User: My target is a filamentous hemagglutinin N-terminal domain-containing protein from Proteus mirabilis.

Target sequence: NETNHNQAEILIAPKNTKGISYNKYDAFQVNDAGVILNNKKVGAELIINEVVDGATSFLTGNIAVVGNAAHVVIANPNGIECHNCSFSNTLQETLVTGKPIIDNEELIGYRLEKAIAPTNKGYGDGKSIDHIGKIVFSNKNDRSSSHSFNKLNIISNNIKLENSFISSKG

Starting nanobody: EVQLVESGGGLVQTGDSLRLSCAASGSTASEGIMAWFRQAPGKQRELVARVTADLTINYADFAKVRFTISRDTAKQTVYLQMSSLRPEDTAVYYCAVLLTTKAYWGQGTQVTVSS

Predicted complex (target, then binder):
Amino acid sequence: NETNHNQAEILIAPKNTKGISYNKYDAFQVNDAGVILNNKKVGAELIINEVVDGATSFLTGNIAVVGNAAHVVIANPNGIECHNCSFSNTLQETLVTGKPIIDNEELIGYRLEKAIAPTNKGYGDGKSIDHIGKIVFSNKNDRSSSHSFNKLNIISNNIKLENSFISSKG
Amino acid sequence: EVQLVESGGGLVQTGDSLRLSCAASGSTASEGIMAWFRQAPGKQRELVARVTADLTINYADFAKVRFTISRDTAKQTVYLQMSSLRPEDTAVYYCAVLLTTKAYWGQGTQVTVSS
């Protein structure tokens, strides 16, 4: 393939005292050309990528850590779709439809976010929940293709595999 | 900086068609995903359809049959042709340009489908 492609590079935030680089974005989108998480100067052990706006993350290419390998978290309550996505130079990977919870500069867990309006007691808004972000793994066609992970953690109330399977290099 | 202007919404009856359009300005818009989202009262904003800069298209399940997204790269405009509209399609429809870490949203256009 001789076409030019535009691989995005993300300069991640400085790490905290526990080795965590915590990054908040309006979106997190990875096209076929992939994205680089540049960890050369930061040297984080854990890179958190939290989406704080309303778009689903569409991951169709490689997510590569450059520099020291790290645990990569992608947190997006609006959902994450991995369409032949892969990771490089990662210690482990976490895909979560929720918000990371940091206490005393440590990642202590995740709160799964619901797409609900606040409910008023006594009024008929208690069943307005009809969309919870999901994590979807899919392939472009029916040929066997794997999604490349080291140690994958999937945290969501809704997980869907469409004509695909997940493998580990392990 | 990207600015988005939607048009084409309105009040229609069940079974009608509508065509939404969204013009994007700004030099970086050409590299992004252009997408339509919708948000009904009390619900989370949800994807309807998206189209990449190289014209790869994906639809939400509810939109696959009845809606068609298209992109005019010369005009940096995205369209949503909606057919066989139903009352549950009533929502504010938002155009978006999604870059790697940035999202830009239009102000939204109301679509109301009466029975």

How does this design sit on it?

Model: All structures and outcomes here are computed, not measured, with each effect drawn from a model's assessment of the predicted interface. Numbering runs sequentially along each chain, without an antibody scheme.

In the binder's CDR3, T100 and T101 hydrogen-bond backbone to backbone with target D26, A27 and Q29, and rest against A8, I10 and Y25. Binder L47 and R50 lean on target F58, while binder D54 lies near the similarly charged target D32. Each candidate is compared with the baseline, the best design so far.

User: Would L98F make the binder better?

Model: Probably, yes. This CDR3 residue keeps target Q29 and A55 and now reaches F58, plausibly burying more hydrophobic surface. The pose also shifts, bringing binder F37 against target F58 and binder R50 into a salt bridge with target E81. L98F joins the baseline.

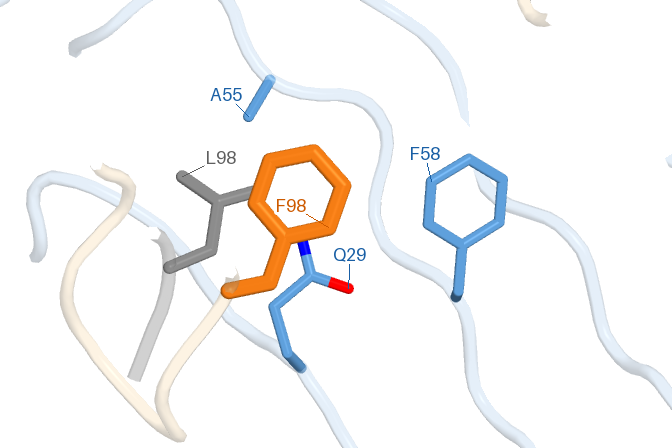
L98F beside target Q29, A55 and F58, with the old side chain gray, the new one orange and target residues blue. Each close-up shows one of several predicted models, with close polar atoms joined by dashes; the text counts only contacts that most of the models share.

User: Is the T101W variant a poorer binder than the baseline?

Model: Yes, it is predicted to be far poorer. Threonine fits against target I10 and Y25, whereas this candidate cannot be placed reliably. Tryptophan may be too bulky.

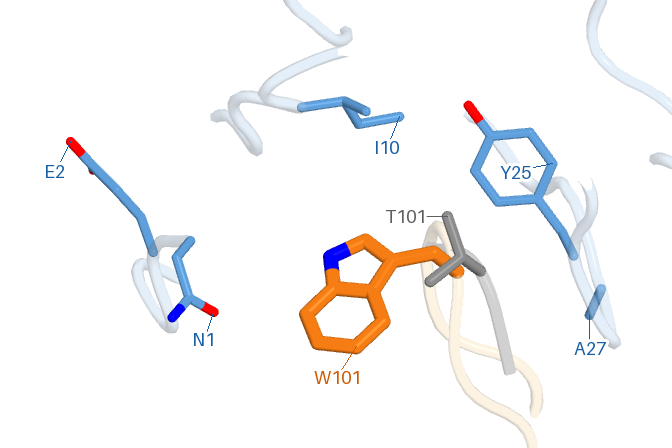
T101W with target I10, Y25 and A27.

User: Does D54G weaken the interaction?

Model: No, the modelled interaction tightens. In CDR2, aspartate presses against target H5 and D32, while glycine offers D32 a backbone hydrogen bond. Relief of charge repulsion is a likely reason, and D54G is kept.

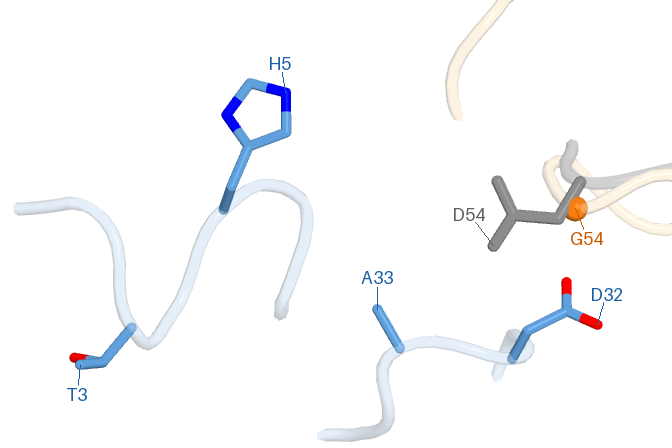
D54G near target H5 and D32.

User: Where does N58T+T101W land relative to the baseline?

Model: Far below it, in the prediction. CDR2 position 58 trades a faint contact with target H83 for one with E81. At binder position 101, tryptophan loses target I10 and the backbone bond to D26. Its earlier result makes it the likelier culprit.

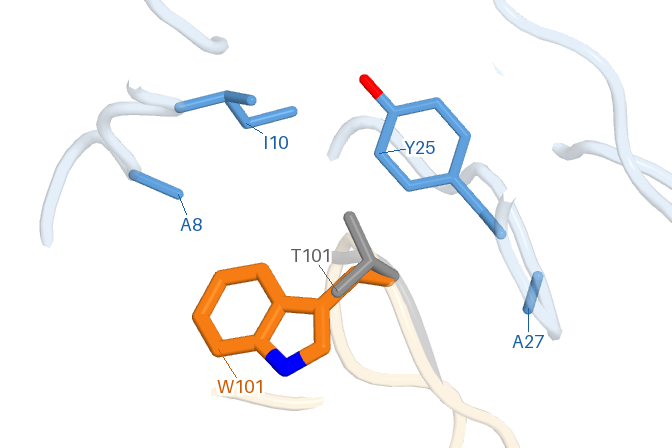
T101W among target A8, I10, Y25 and A27.

User: Would G32K improve the binder?

Model: Probably not; it looks much worse. Either residue at this CDR1 position only grazes target N31. Binder Q107 loses a hydrogen bond to target Y123, but the contacts hardly explain so large a drop.

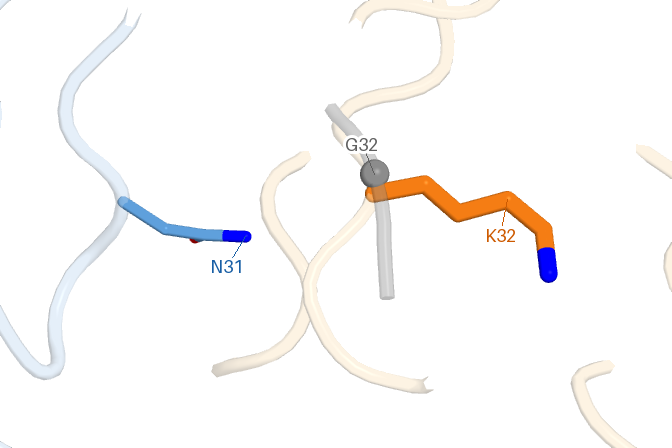
G32K next to target N31.

User: Is R50F+T100P a poorer binder?

Model: No, it is predicted to bind better, and both replacements are carried forward. In CDR2, phenylalanine keeps arginine's contact with target F58 and adds T60 and H83. Proline preserves threonine's contacts with target A8 and I10 and the backbone bond to Q29. Broader packing or a stiffer CDR3 could help, but their contributions cannot be separated.

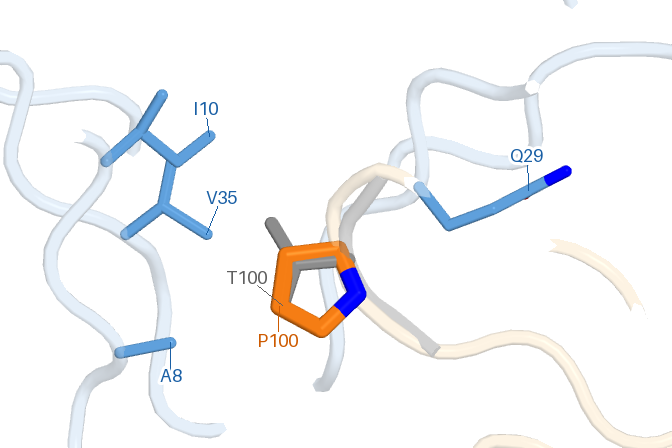
T100P with target A8, I10 and Q29.

User: Does F50G weaken the interaction?

Model: Yes, the computed interaction weakens. Glycine gives up the ring's contacts with target F58, T60 and H83, suggesting that covering this patch matters. Binder F50 stays.

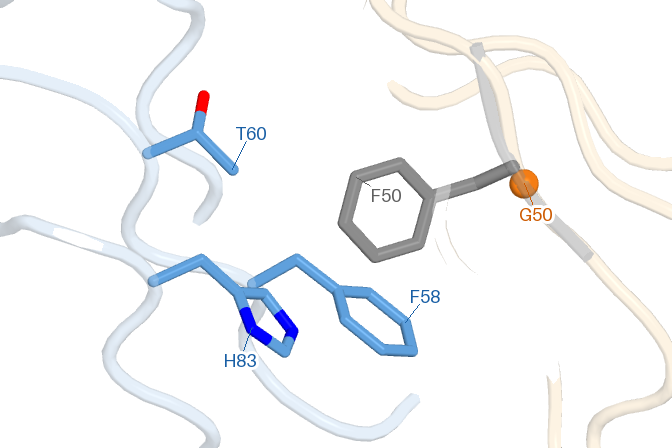
F50G facing target F58, T60 and H83.

User: Where does T101G land?

Model: Far below the baseline, as modelled. Threonine's packing against target I10 and Y25 and its backbone bonds to D26 and A27 give way to glancing contact at most. Glycine may leave this stretch too flexible to stay paired.

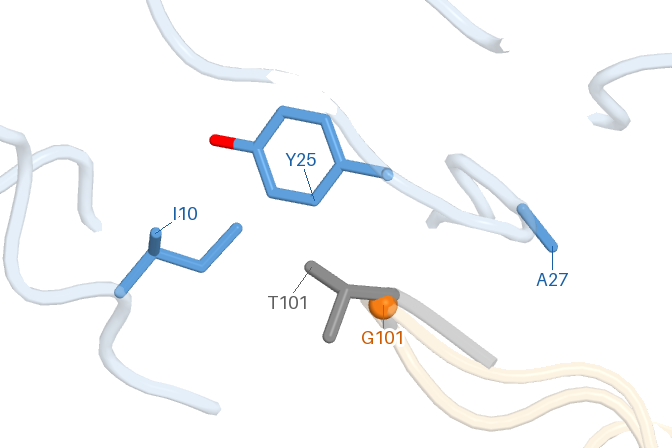
T101G beside target I10, Y25 and A27.

User: Would F98Y make the binder better?

Model: Probably not; it looks worse. Tyrosine retains target Q29 and F58 and adds A55, which phenylalanine no longer touches in this baseline. The contacts don't explain the decline, though partly burying a hydroxyl could be costly.

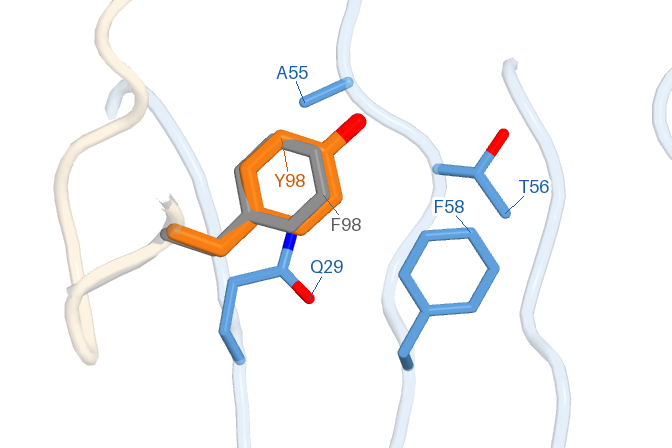
F98Y with target Q29, A55 and F58.

User: Is the I57D variant a poorer binder?

Model: No, it is expected to be equivalent. Isoleucine in CDR2 only brushes target K140, whereas aspartate forms a salt bridge with it. The cost of shedding water may offset that attraction. The baseline keeps I57.

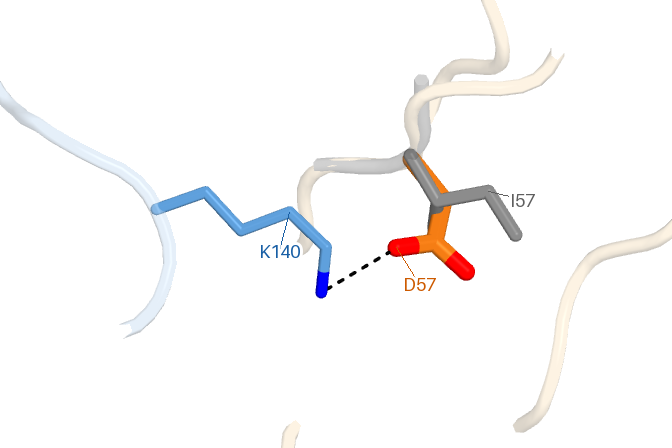
I57D near target K140.

User: Does I57P+F98L weaken the interaction?

Model: No, the predicted interaction is essentially unaffected. Proline skims target K140 as isoleucine does, and leucine maintains phenylalanine's contacts with target Q29 and F58. Neither replacement is adopted.

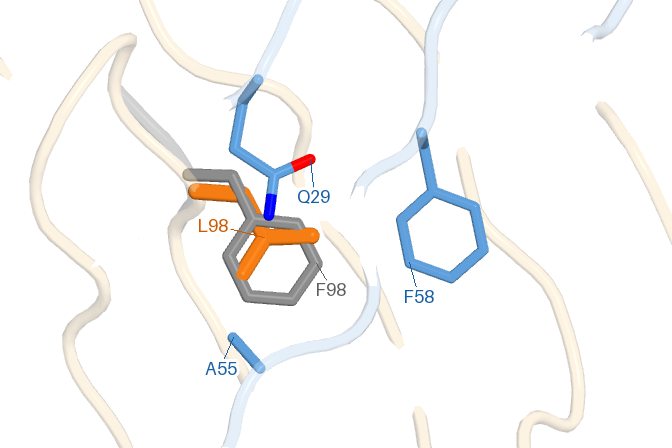
F98L beside target Q29, A55 and F58.

User: Where does I57T+F98L land?

Model: On par, by prediction, so the baseline stands. Threonine loses the marginal contact with target K140, while leucine again meets Q29 and F58. Binder position 57 seems to contribute little.

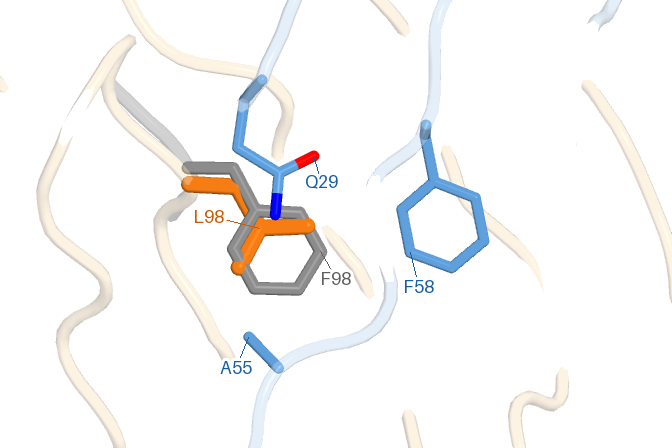
F98L with target Q29, A55 and F58.

User: Would I33V+I57Y make a better binder?

Model: Probably not; it looks far worse. In CDR1, valine touches target N31 as isoleucine does. Tyrosine loses the faint contact with target K140, and binder A53 comes away from target H5. A smaller residue at 33 or a bulkier one at 57 might unsettle the loops, but neither can be singled out.

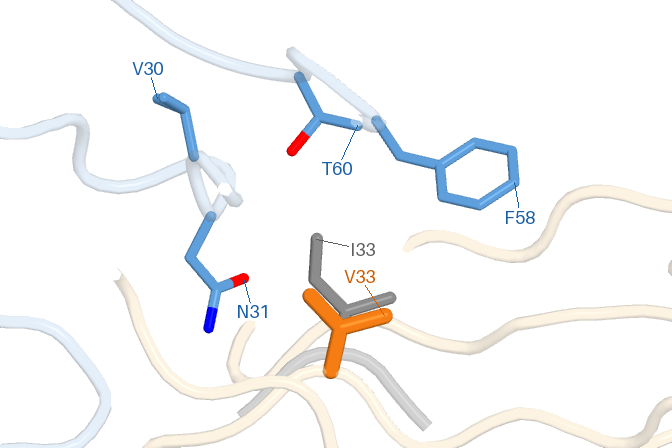
I33V among target V30, N31, F58 and T60.

User: Is T101W a poorer binder than the present baseline?

Model: Yes, far poorer in the prediction. Tryptophan keeps target I10, Y25 and the backbone bond to A27, but loses the bond to D26. Binder P100 also parts from target I10, and binder A53 from target H5. The large ring may fit awkwardly here.

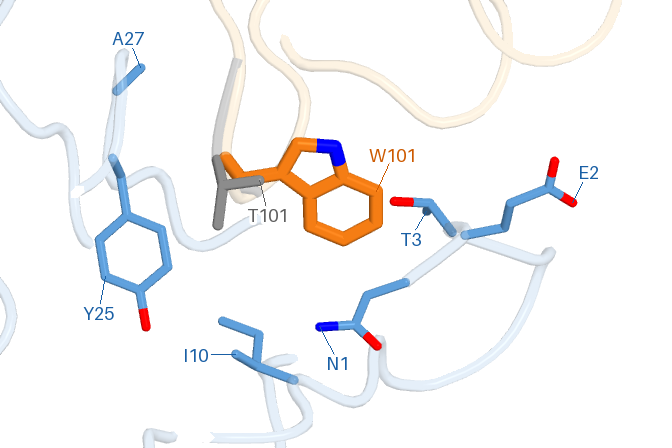
T101W near target I10, Y25 and A27.

User: Does A53L+L99A weaken the interaction?

Model: Yes, it is predicted to. At CDR2 position 53, leucine keeps the backbone bond to target N31 but loses alanine's contact with H5. CDR3 position 99 scarcely reaches target Q29 either way. Poorer fit in CDR2 or lost support within CDR3 could be responsible.

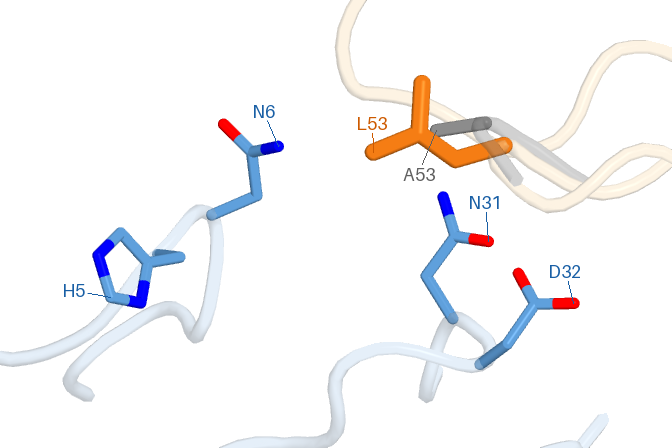
A53L with target H5, N31 and D32.

User: Where does G54D+F98L land?

Model: Below the baseline, as computed. Aspartate puts a negative charge back beside target D32 and forfeits glycine's backbone bond to it. Leucine still lies against target Q29 and F58.

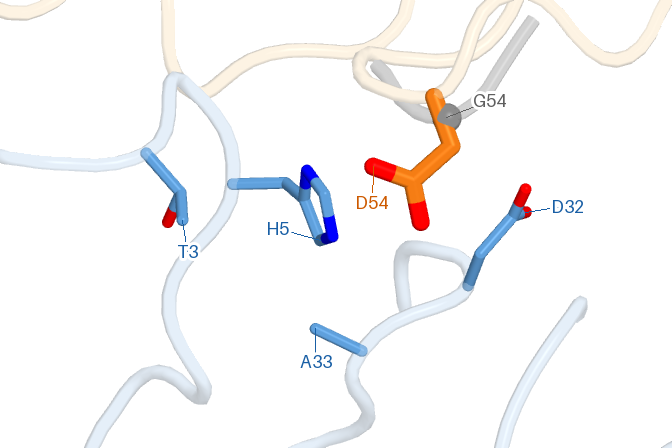
G54D beside target H5 and D32.

User: Would F98L alone make the binder better?

Model: Probably not; it looks unchanged, which points to G54D as the previous candidate's problem. Unlike in the starting design, leucine here reaches target F58 as well as Q29, perhaps explaining why phenylalanine's early advantage disappears. Binder F98 stays.

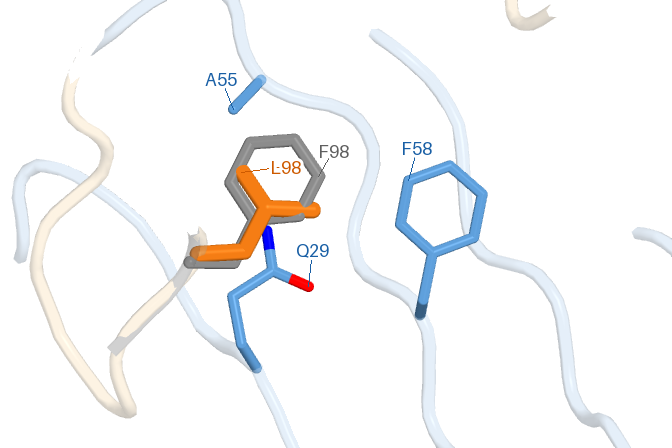
F98L facing target Q29, A55 and F58.

User: Is the T101L variant a poorer binder?

Model: No, it is modelled as equivalent, and the baseline keeps threonine. Leucine holds target I10, Y25 and the backbone bond to A27, but drops the bond to D26. Binder A53 and P100 lose target H5 and I10, respectively. Tryptophan shares these losses, so they cannot alone explain its result; size or shape is a likelier cause.

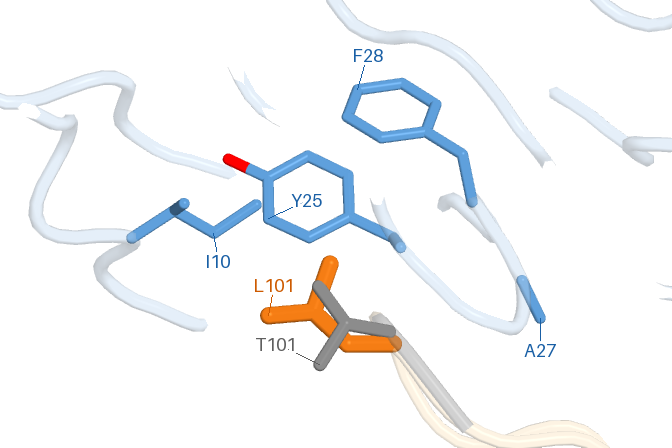
T101L among target I10, Y25, A27 and F28.

User: Which design is best overall?

Model: The one carrying R50F+D54G+L98F+T100P. It is predicted to bind far better than the start, with a confidently modelled interface.

Its sequence: EVQLVESGGGLVQTGDSLRLSCAASGSTASEGIMAWFRQAPGKQRELVAFVTAGLTINYADFAKVRFTISRDTAKQTVYLQMSSLRPEDTAVYYCAVFLPTKAYWGQGTQVTVSS

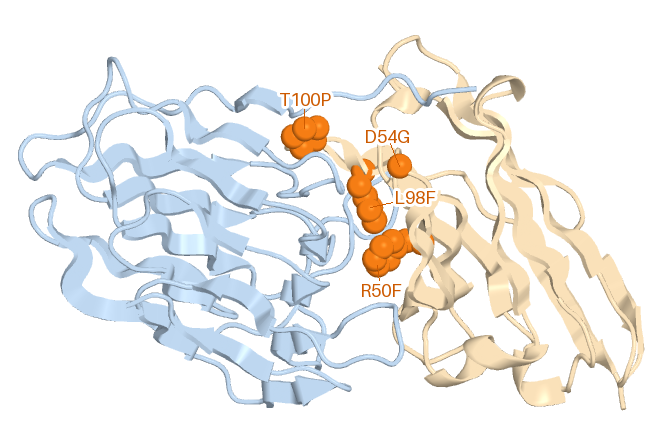
The whole final complex, with the target pale blue, the binder pale orange and side chains that differ from the start as orange spheres.

User: What does this target want from a binder?

Model: The predictions favor a CDR3 whose backbone pairs with the target around A27 and Q29. Binder position 101 needs a medium-sized side chain against target I10 and Y25: threonine or leucine serves, while glycine and tryptophan fare much worse. Proline fits at binder position 100, though its separate benefit is unknown.

They also favor hydrophobic cover over target F58, supplied by binder F37, L47, F50 and position 98. The ring at 50 extends that cover to target T60 and H83. In the final setting, binder position 98 accepts phenylalanine or leucine, but tyrosine does worse.

Beside target D32, glycine is preferred at binder position 54, and aspartate is best avoided. A salt bridge to target K140 brings no evident gain. Finally, sparse contact does not make a binder position safe to change: G32K is strongly disfavored, as is I33V+I57Y, and A53L+L99A also lowers predicted binding.